Nanobody mutations against an Hpt domain-containing protein

The surface covered by this nanobody was a mostly helical patch on an Hpt domain-containing protein from Alphaproteobacteria, where a cluster of acidic side chains lay beside exposed leucines and isoleucines. All structures and binding changes described here were computed, and none was confirmed by measurement.

Target sequence: MEVRANMQVSLDSAKYKLVEEHLARLKDEFRKNLDERILKIETCWIAAKDPELAENALAVVIHEVHRLAGTAASFGFHAIGEEAAQLDARLQSALQQSFSWSMFEEFDSKIEYLLDLLEAELP

Starting nanobody: QVQLQESGGGLVQAGGSLRLSCAAAGRTRFLQAMGWFRQAPGKEREFVGTMDLIDGSTYYADSVKGRFIISRDNAKNTVYLQMNSLKPEDTAVYYCAASFNPVLTERSVSYWGQGTQVTVSS

The predicted pose of the binder on its target:
């Protein structure tokens, strides 16, 4: 009984350590190109405010937000995943409507917050 | 987002000196260049000078070379423009500019300041 209990505690501890190591590797993988992703989102969001560049630049931002919404939680970044998912849903909804400059202002604080969350995860 | 705030503009006699400051705040981590442009009334905005934020090297327009000096205070994320031997033709609104590109051109600027007026009286 005591030997079985000590073995079960030892197996649970080893299992927990393997999960922690796997999660750490996933987080490192997510961080590998994080600076490039942050810069891409920021530069394209700036460009999206220029009517001449807006269509292509906005498409890049939407794509990157959508990718974060789909993947960040799997890498262990739940706050990023939640914010990206909410923002993705709002952006998809807004694309199906007539668009105005006031829409960019509404999203600006949300994009900046997402960028702040991402920057906080840089090494 | 990066916010740029210029200060130090004003009225000065020809031959005098003035020092402009540009404080950068926000997501400054990825900036590679900061510098200065100016726009005189009725003219297009023109390049004045730039600093590479990685190695500290500077480059100037021919019209100001030898008279203007760019320096920085990394502790405050602040770039300075020391303007010496000022001439009436230096009269302009001076704009701080920041870029994610090490080569600072009007096209590569990501963030502009609001501008500060410099007036050089003869």

Numbering is sequential along each chain and follows no antibody scheme. In the starting model, the binder's CDR1 placed R27 among the target's acidic residues, R29 against target L122, and F30 on target D35, I38 and L39. From CDR3, F100 lay on target L39, E42 and T43, while Y111 met target E42 and I46. The backbone of framework residue Q1 hydrogen-bonded to target E42 and E112. Every mutation below was in the binder, and each candidate was built on the running best and compared with it.

The CDR1 pair R29Y and F30I ranked far lower than the start. R29 had rested on target L122 and hydrogen-bonded to the backbone of target P123, while F30 had covered the patch around target I38. The candidate could not be placed reliably. Losing either the arginine's reach or the flat ring could explain that, and the pair did not separate them.

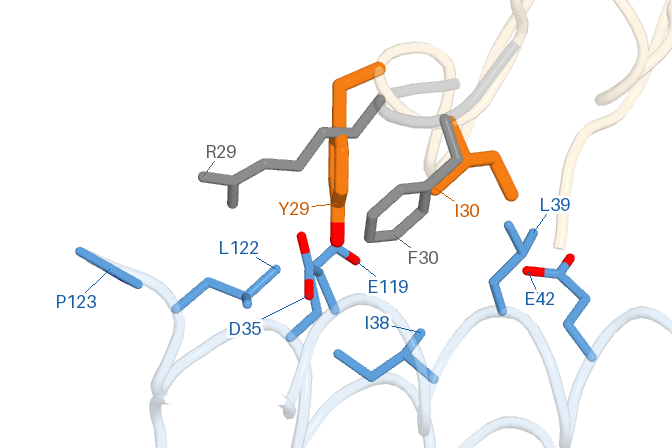
R29Y and F30I overlaid on the earlier pose, with old side chains gray, new ones orange, and target D35, I38, L39, L122 and P123 among the blue residues. Here and below, any dashes link polar atoms that lie close in one sampled model; only those that persist from model to model count as bonds in the text.

R27N, in CDR1, was predicted to be severely damaging. The arginine had formed salt bridges with target E42, E112, D116 and E119 and leaned on L115. With asparagine, no dependable binding arrangement emerged, probably because a short, neutral side chain could neither span the acidic cluster nor offset its charge.

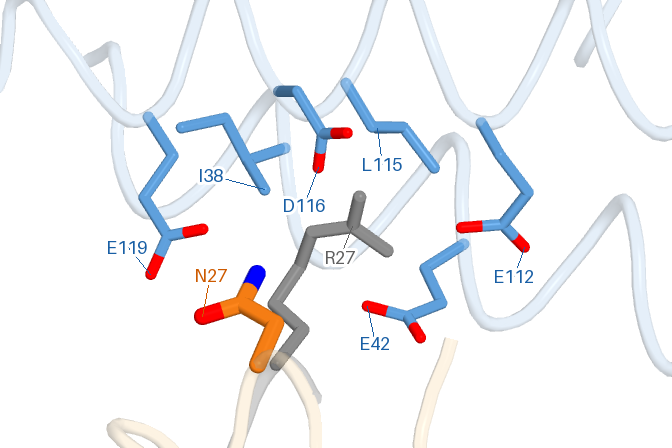
R27N on the earlier pose, near target E42, E112, L115, D116 and E119.

L53W left the ranking about the same and was not kept. Neither leucine nor tryptophan at this CDR2 position made lasting contact with the target, so the larger ring apparently had nothing to engage.

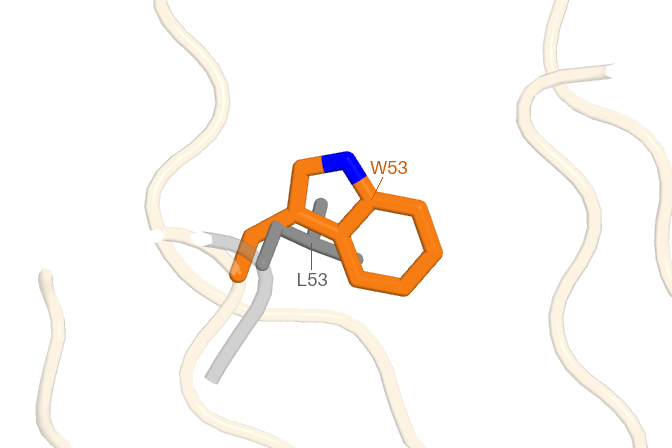
L53W, with no target residue near enough to draw.

With F100W in CDR3, the candidate was far inferior by the score. Phenylalanine had fitted against target L39, E42 and T43, whereas tryptophan left the binder's placement uncertain. The bulkier indole may not have fitted that stretch of helix.

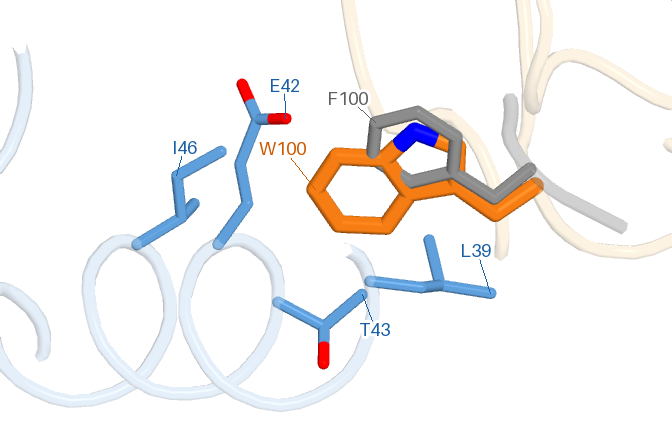
F100W beside target L39, E42, T43 and I46.

D55S in CDR2 together with R107K in CDR3 ranked higher, and both entered the running best. Neither position touched the target consistently before or after, so the contacts did not explain the gain.

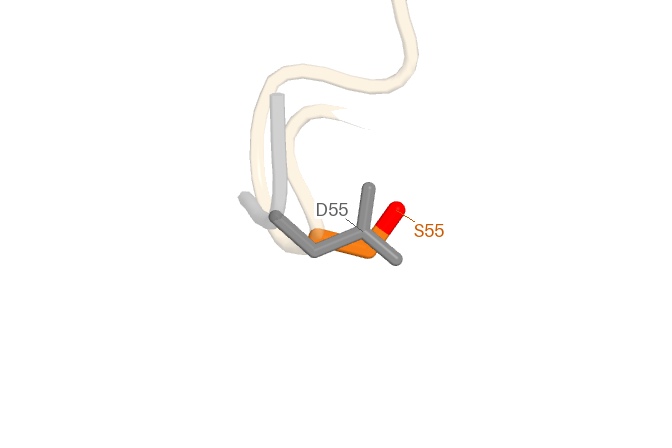
D55S, with no target residue within drawing distance.

Combining R27N with Y111F in CDR3 ranked far lower and gave no trustworthy pose. It removed both the arginine's salt bridges and the tyrosine hydroxyl that had bonded to target E42. R27N had already been very damaging alone, so the cost of Y111F remained unknown.

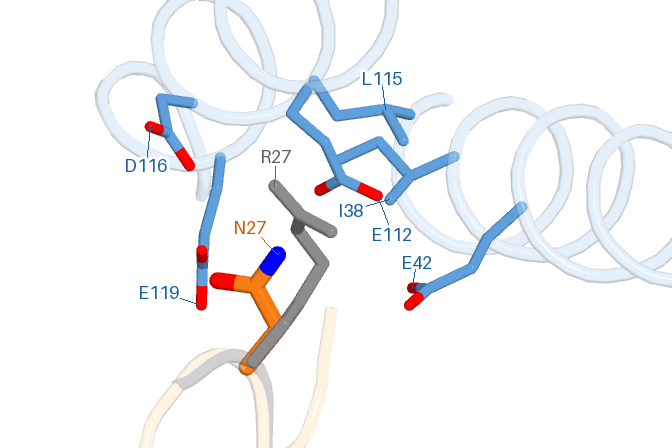
R27N superimposed on the earlier pose, among target E42, E112, D116 and E119.

N101D and S108T, both in CDR3, were predicted to be tolerated, ranking about level with the running best, which stayed unchanged. The added negative charge and methyl group fell at positions with no stable target contact in either model, consistent with the flat result.

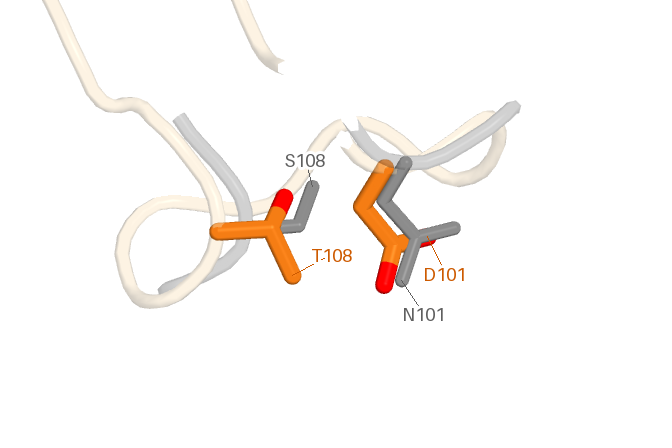
N101D and S108T, with no target residue close enough to show.

F30Y was predicted to be advantageous and was carried forward. The ring still covered target D35, I38 and L39, though no longer L122, which it had touched in the running best, and it gained a hydrogen bond to D35. Binder R29 also gained a salt bridge to D35, while the hydrogen bonds from R27 and R29 to the target backbone disappeared. Tyrosine plausibly suited this site by keeping a ring on the hydrophobic patch while offering a hydroxyl to its acidic edge.

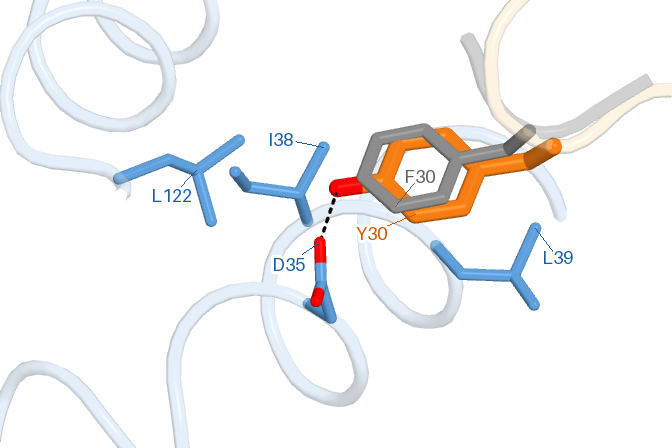
F30Y against target D35, I38, L39 and L122.

The candidate carrying R27Y ranked far below the new running best. The salt bridges to the target's acidic cluster were no longer possible, and no convincing pose was found. Tyrosine is longer than asparagine and can also donate a hydrogen bond, so its similar result suggested that size and polarity could not replace arginine's charged group.

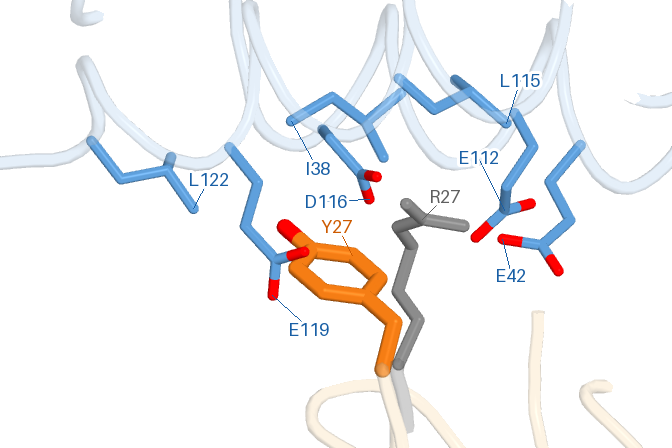
R27Y laid onto the earlier pose, near target E42, E112, L115, D116 and E119.

R27K with Y30F was far inferior by the score and had no reliable placement. Y30F gave up the hydrogen bond to target D35, but it only restored the phenylalanine of the previous running best, which pointed to R27K as the larger problem. Lysine kept the positive charge, yet its single amino group probably could not bridge the target's carboxylates as arginine's broad guanidinium had.

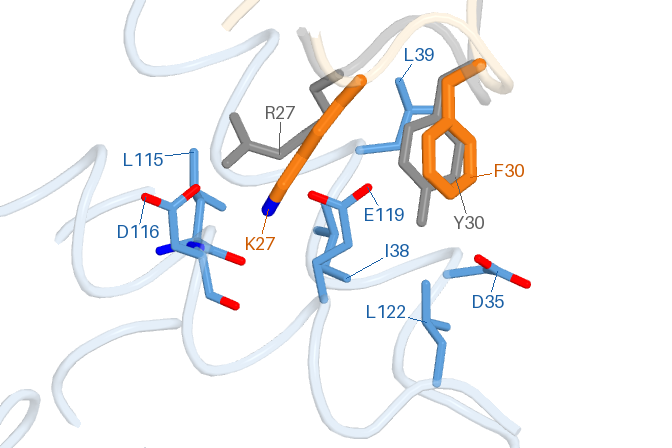
R27K and Y30F on the earlier pose, with target D35, I38, L39, L115, D116 and E119.

I54S in CDR2 plus S110N in CDR3 was superior by the score and became the running best. Position 54 had no persistent target contact, and position 110 only grazed target I46 as either serine or asparagine. Elsewhere, binder F100 lost its contact with target T43. None of this accounted for the improvement, and neither mutation could be credited alone.

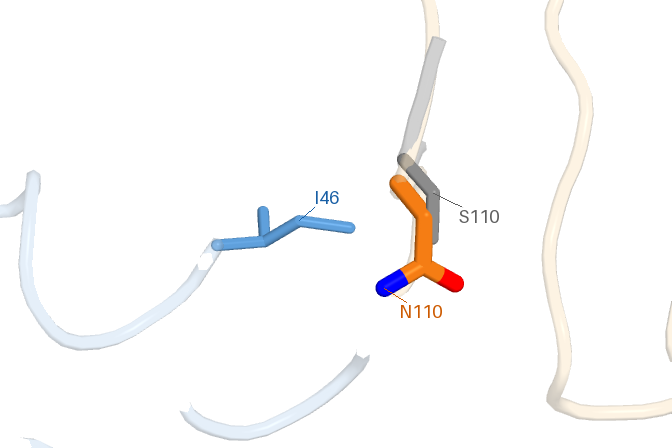
S110N next to target I46.

Pairing R27K with N110H was predicted to be highly damaging, leaving the binder without a well-defined position. N110 had merely brushed target I46, whereas R27 had engaged the acidic cluster. The lysine was again the likelier cause, although the histidine may have contributed.

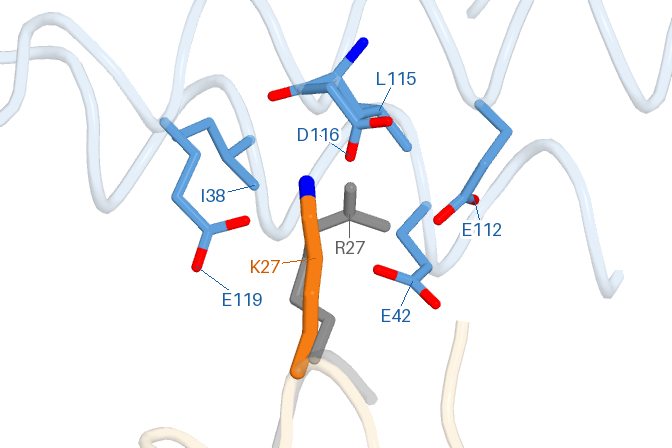
R27K overlaid on the earlier pose, facing target E42, E112, D116 and E119.

R29Q and F100W together ranked much lower, and the complex could not be modelled with confidence. R29 had formed a salt bridge with target D35 and rested on L122, and F100 had lain on target L39 and E42. Neutral glutamine could not keep that bridge, but F100W alone had caused a large drop, so the effect of R29Q was unresolved.

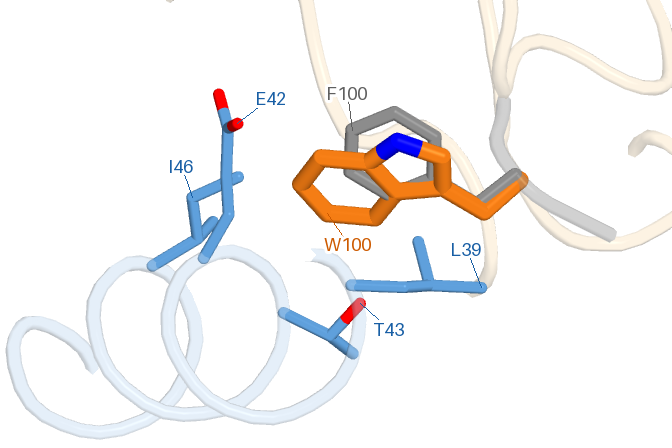
F100W placed on the earlier pose, beside target L39, E42, T43 and I46.

Y111T ranked lower than the running best. Tyrosine had hydrogen-bonded to target E42 and set its ring against I46, while threonine held no regular contact with the target. It also carries a hydroxyl, but was presumably too short to reach either partner.

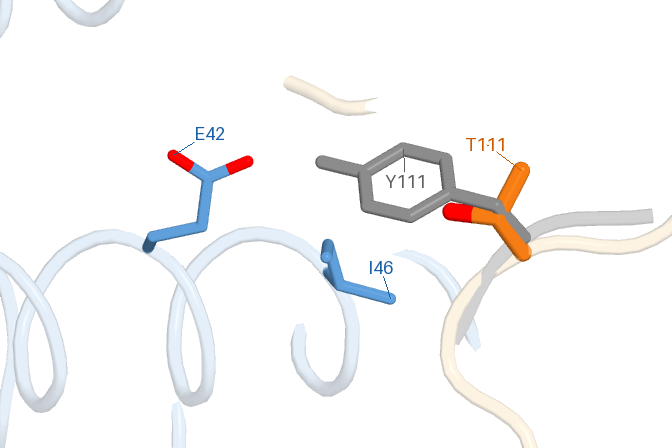
Y111T with target E42 and I46.

By the score, Y30W was far inferior. Tryptophan kept a hydrogen bond to target D35, still covered D35, I38 and L39, and extended to E119 and L122. These contacts did not explain the loss. The larger ring might have crowded a region also used by binder R27 and R29, but that was only a possibility.

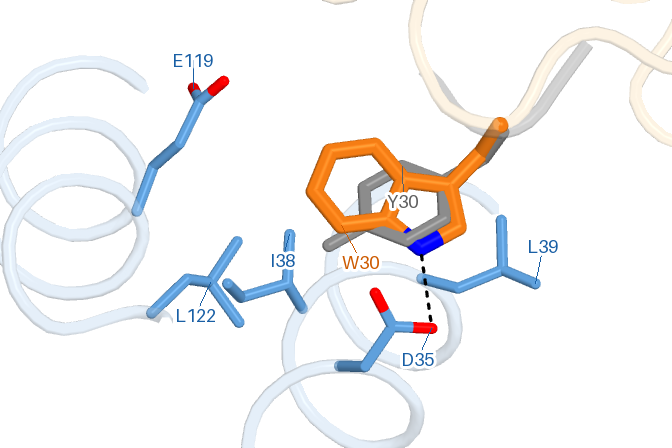
Y30W among target D35, I38, L39, E119 and L122.

Y30V was predicted to be strongly damaging and yielded no dependable pose. Small, branched valine could not supply tyrosine's hydrogen bond to target D35 and probably covered too little of I38 and L39. Hydrophobic character alone seemed insufficient here.

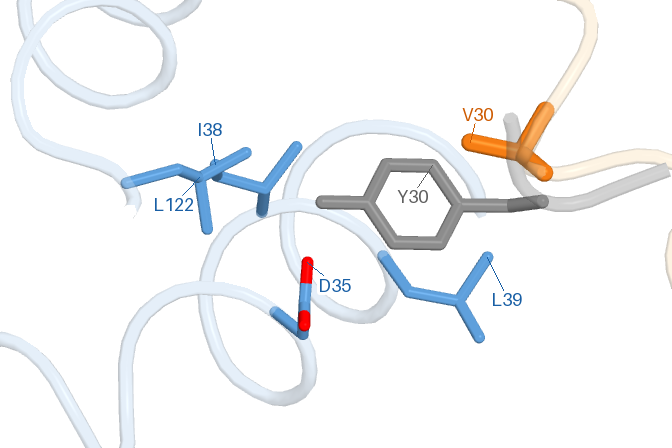
Y30V on the earlier pose, with target D35, I38, L39 and L122.

The reversion K107R ranked about the same, so lysine stayed. Neither side chain had a sustained contact with the target. This suggested that D55S had mattered more in the earlier D55S and R107K pair, although the surrounding sequence had changed since then.

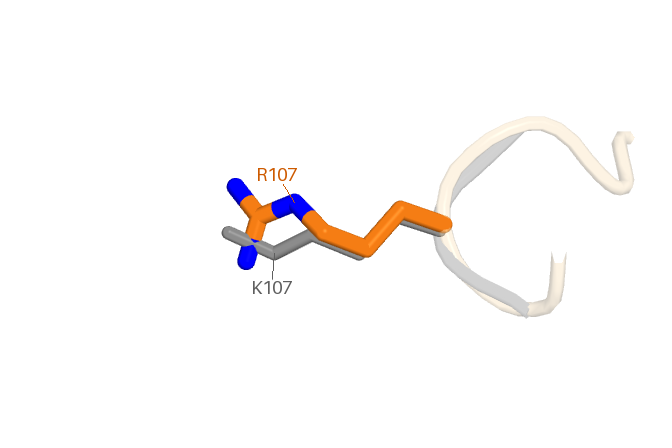
K107R, with no target residue close enough to appear.

The best design overall carried F30Y, I54S, D55S, R107K and S110N. It ranked far higher than the start, and its interface was predicted with moderate confidence.

Final nanobody: QVQLQESGGGLVQAGGSLRLSCAAAGRTRYLQAMGWFRQAPGKEREFVGTMDLSSGSTYYADSVKGRFIISRDNAKNTVYLQMNSLKPEDTAVYYCAASFNPVLTEKSVNYWGQGTQVTVSS

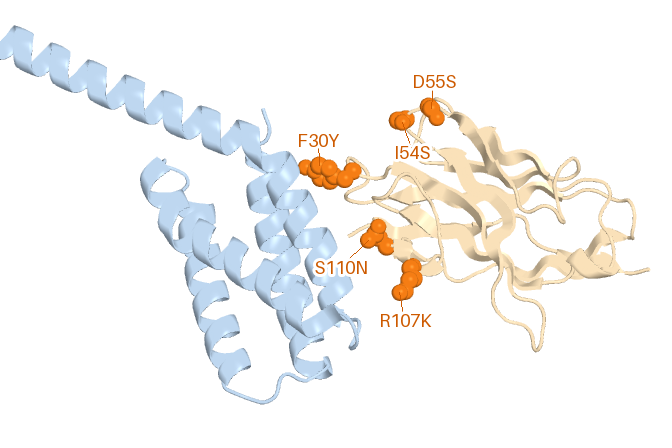
The whole final complex, with the target pale blue, the binder pale orange, and side chains that differ from the start as orange spheres.

For this target, the predictions favored arginine at binder position 27, reaching into the cluster of target E42, E112, D116 and E119. At position 30 they favored tyrosine, which covered target I38 and L39 and bonded to D35, with phenylalanine the next best. CDR3 did best with phenylalanine at 100, against target L39 and E42, and tyrosine at 111, spanning target E42 and I46. Binder R29, paired with target D35, and the Q1 backbone completed the modelled interface, though neither was tested alone. Positions at or beyond the edge of the interface left more room for change, and both favorable pairs there included a serine in CDR2, for reasons the contacts did not reveal.

The predictions argued against replacing R27, even with lysine, enlarging the rings at 30 or 100 to tryptophan, and putting short, branched side chains at 30 or 111.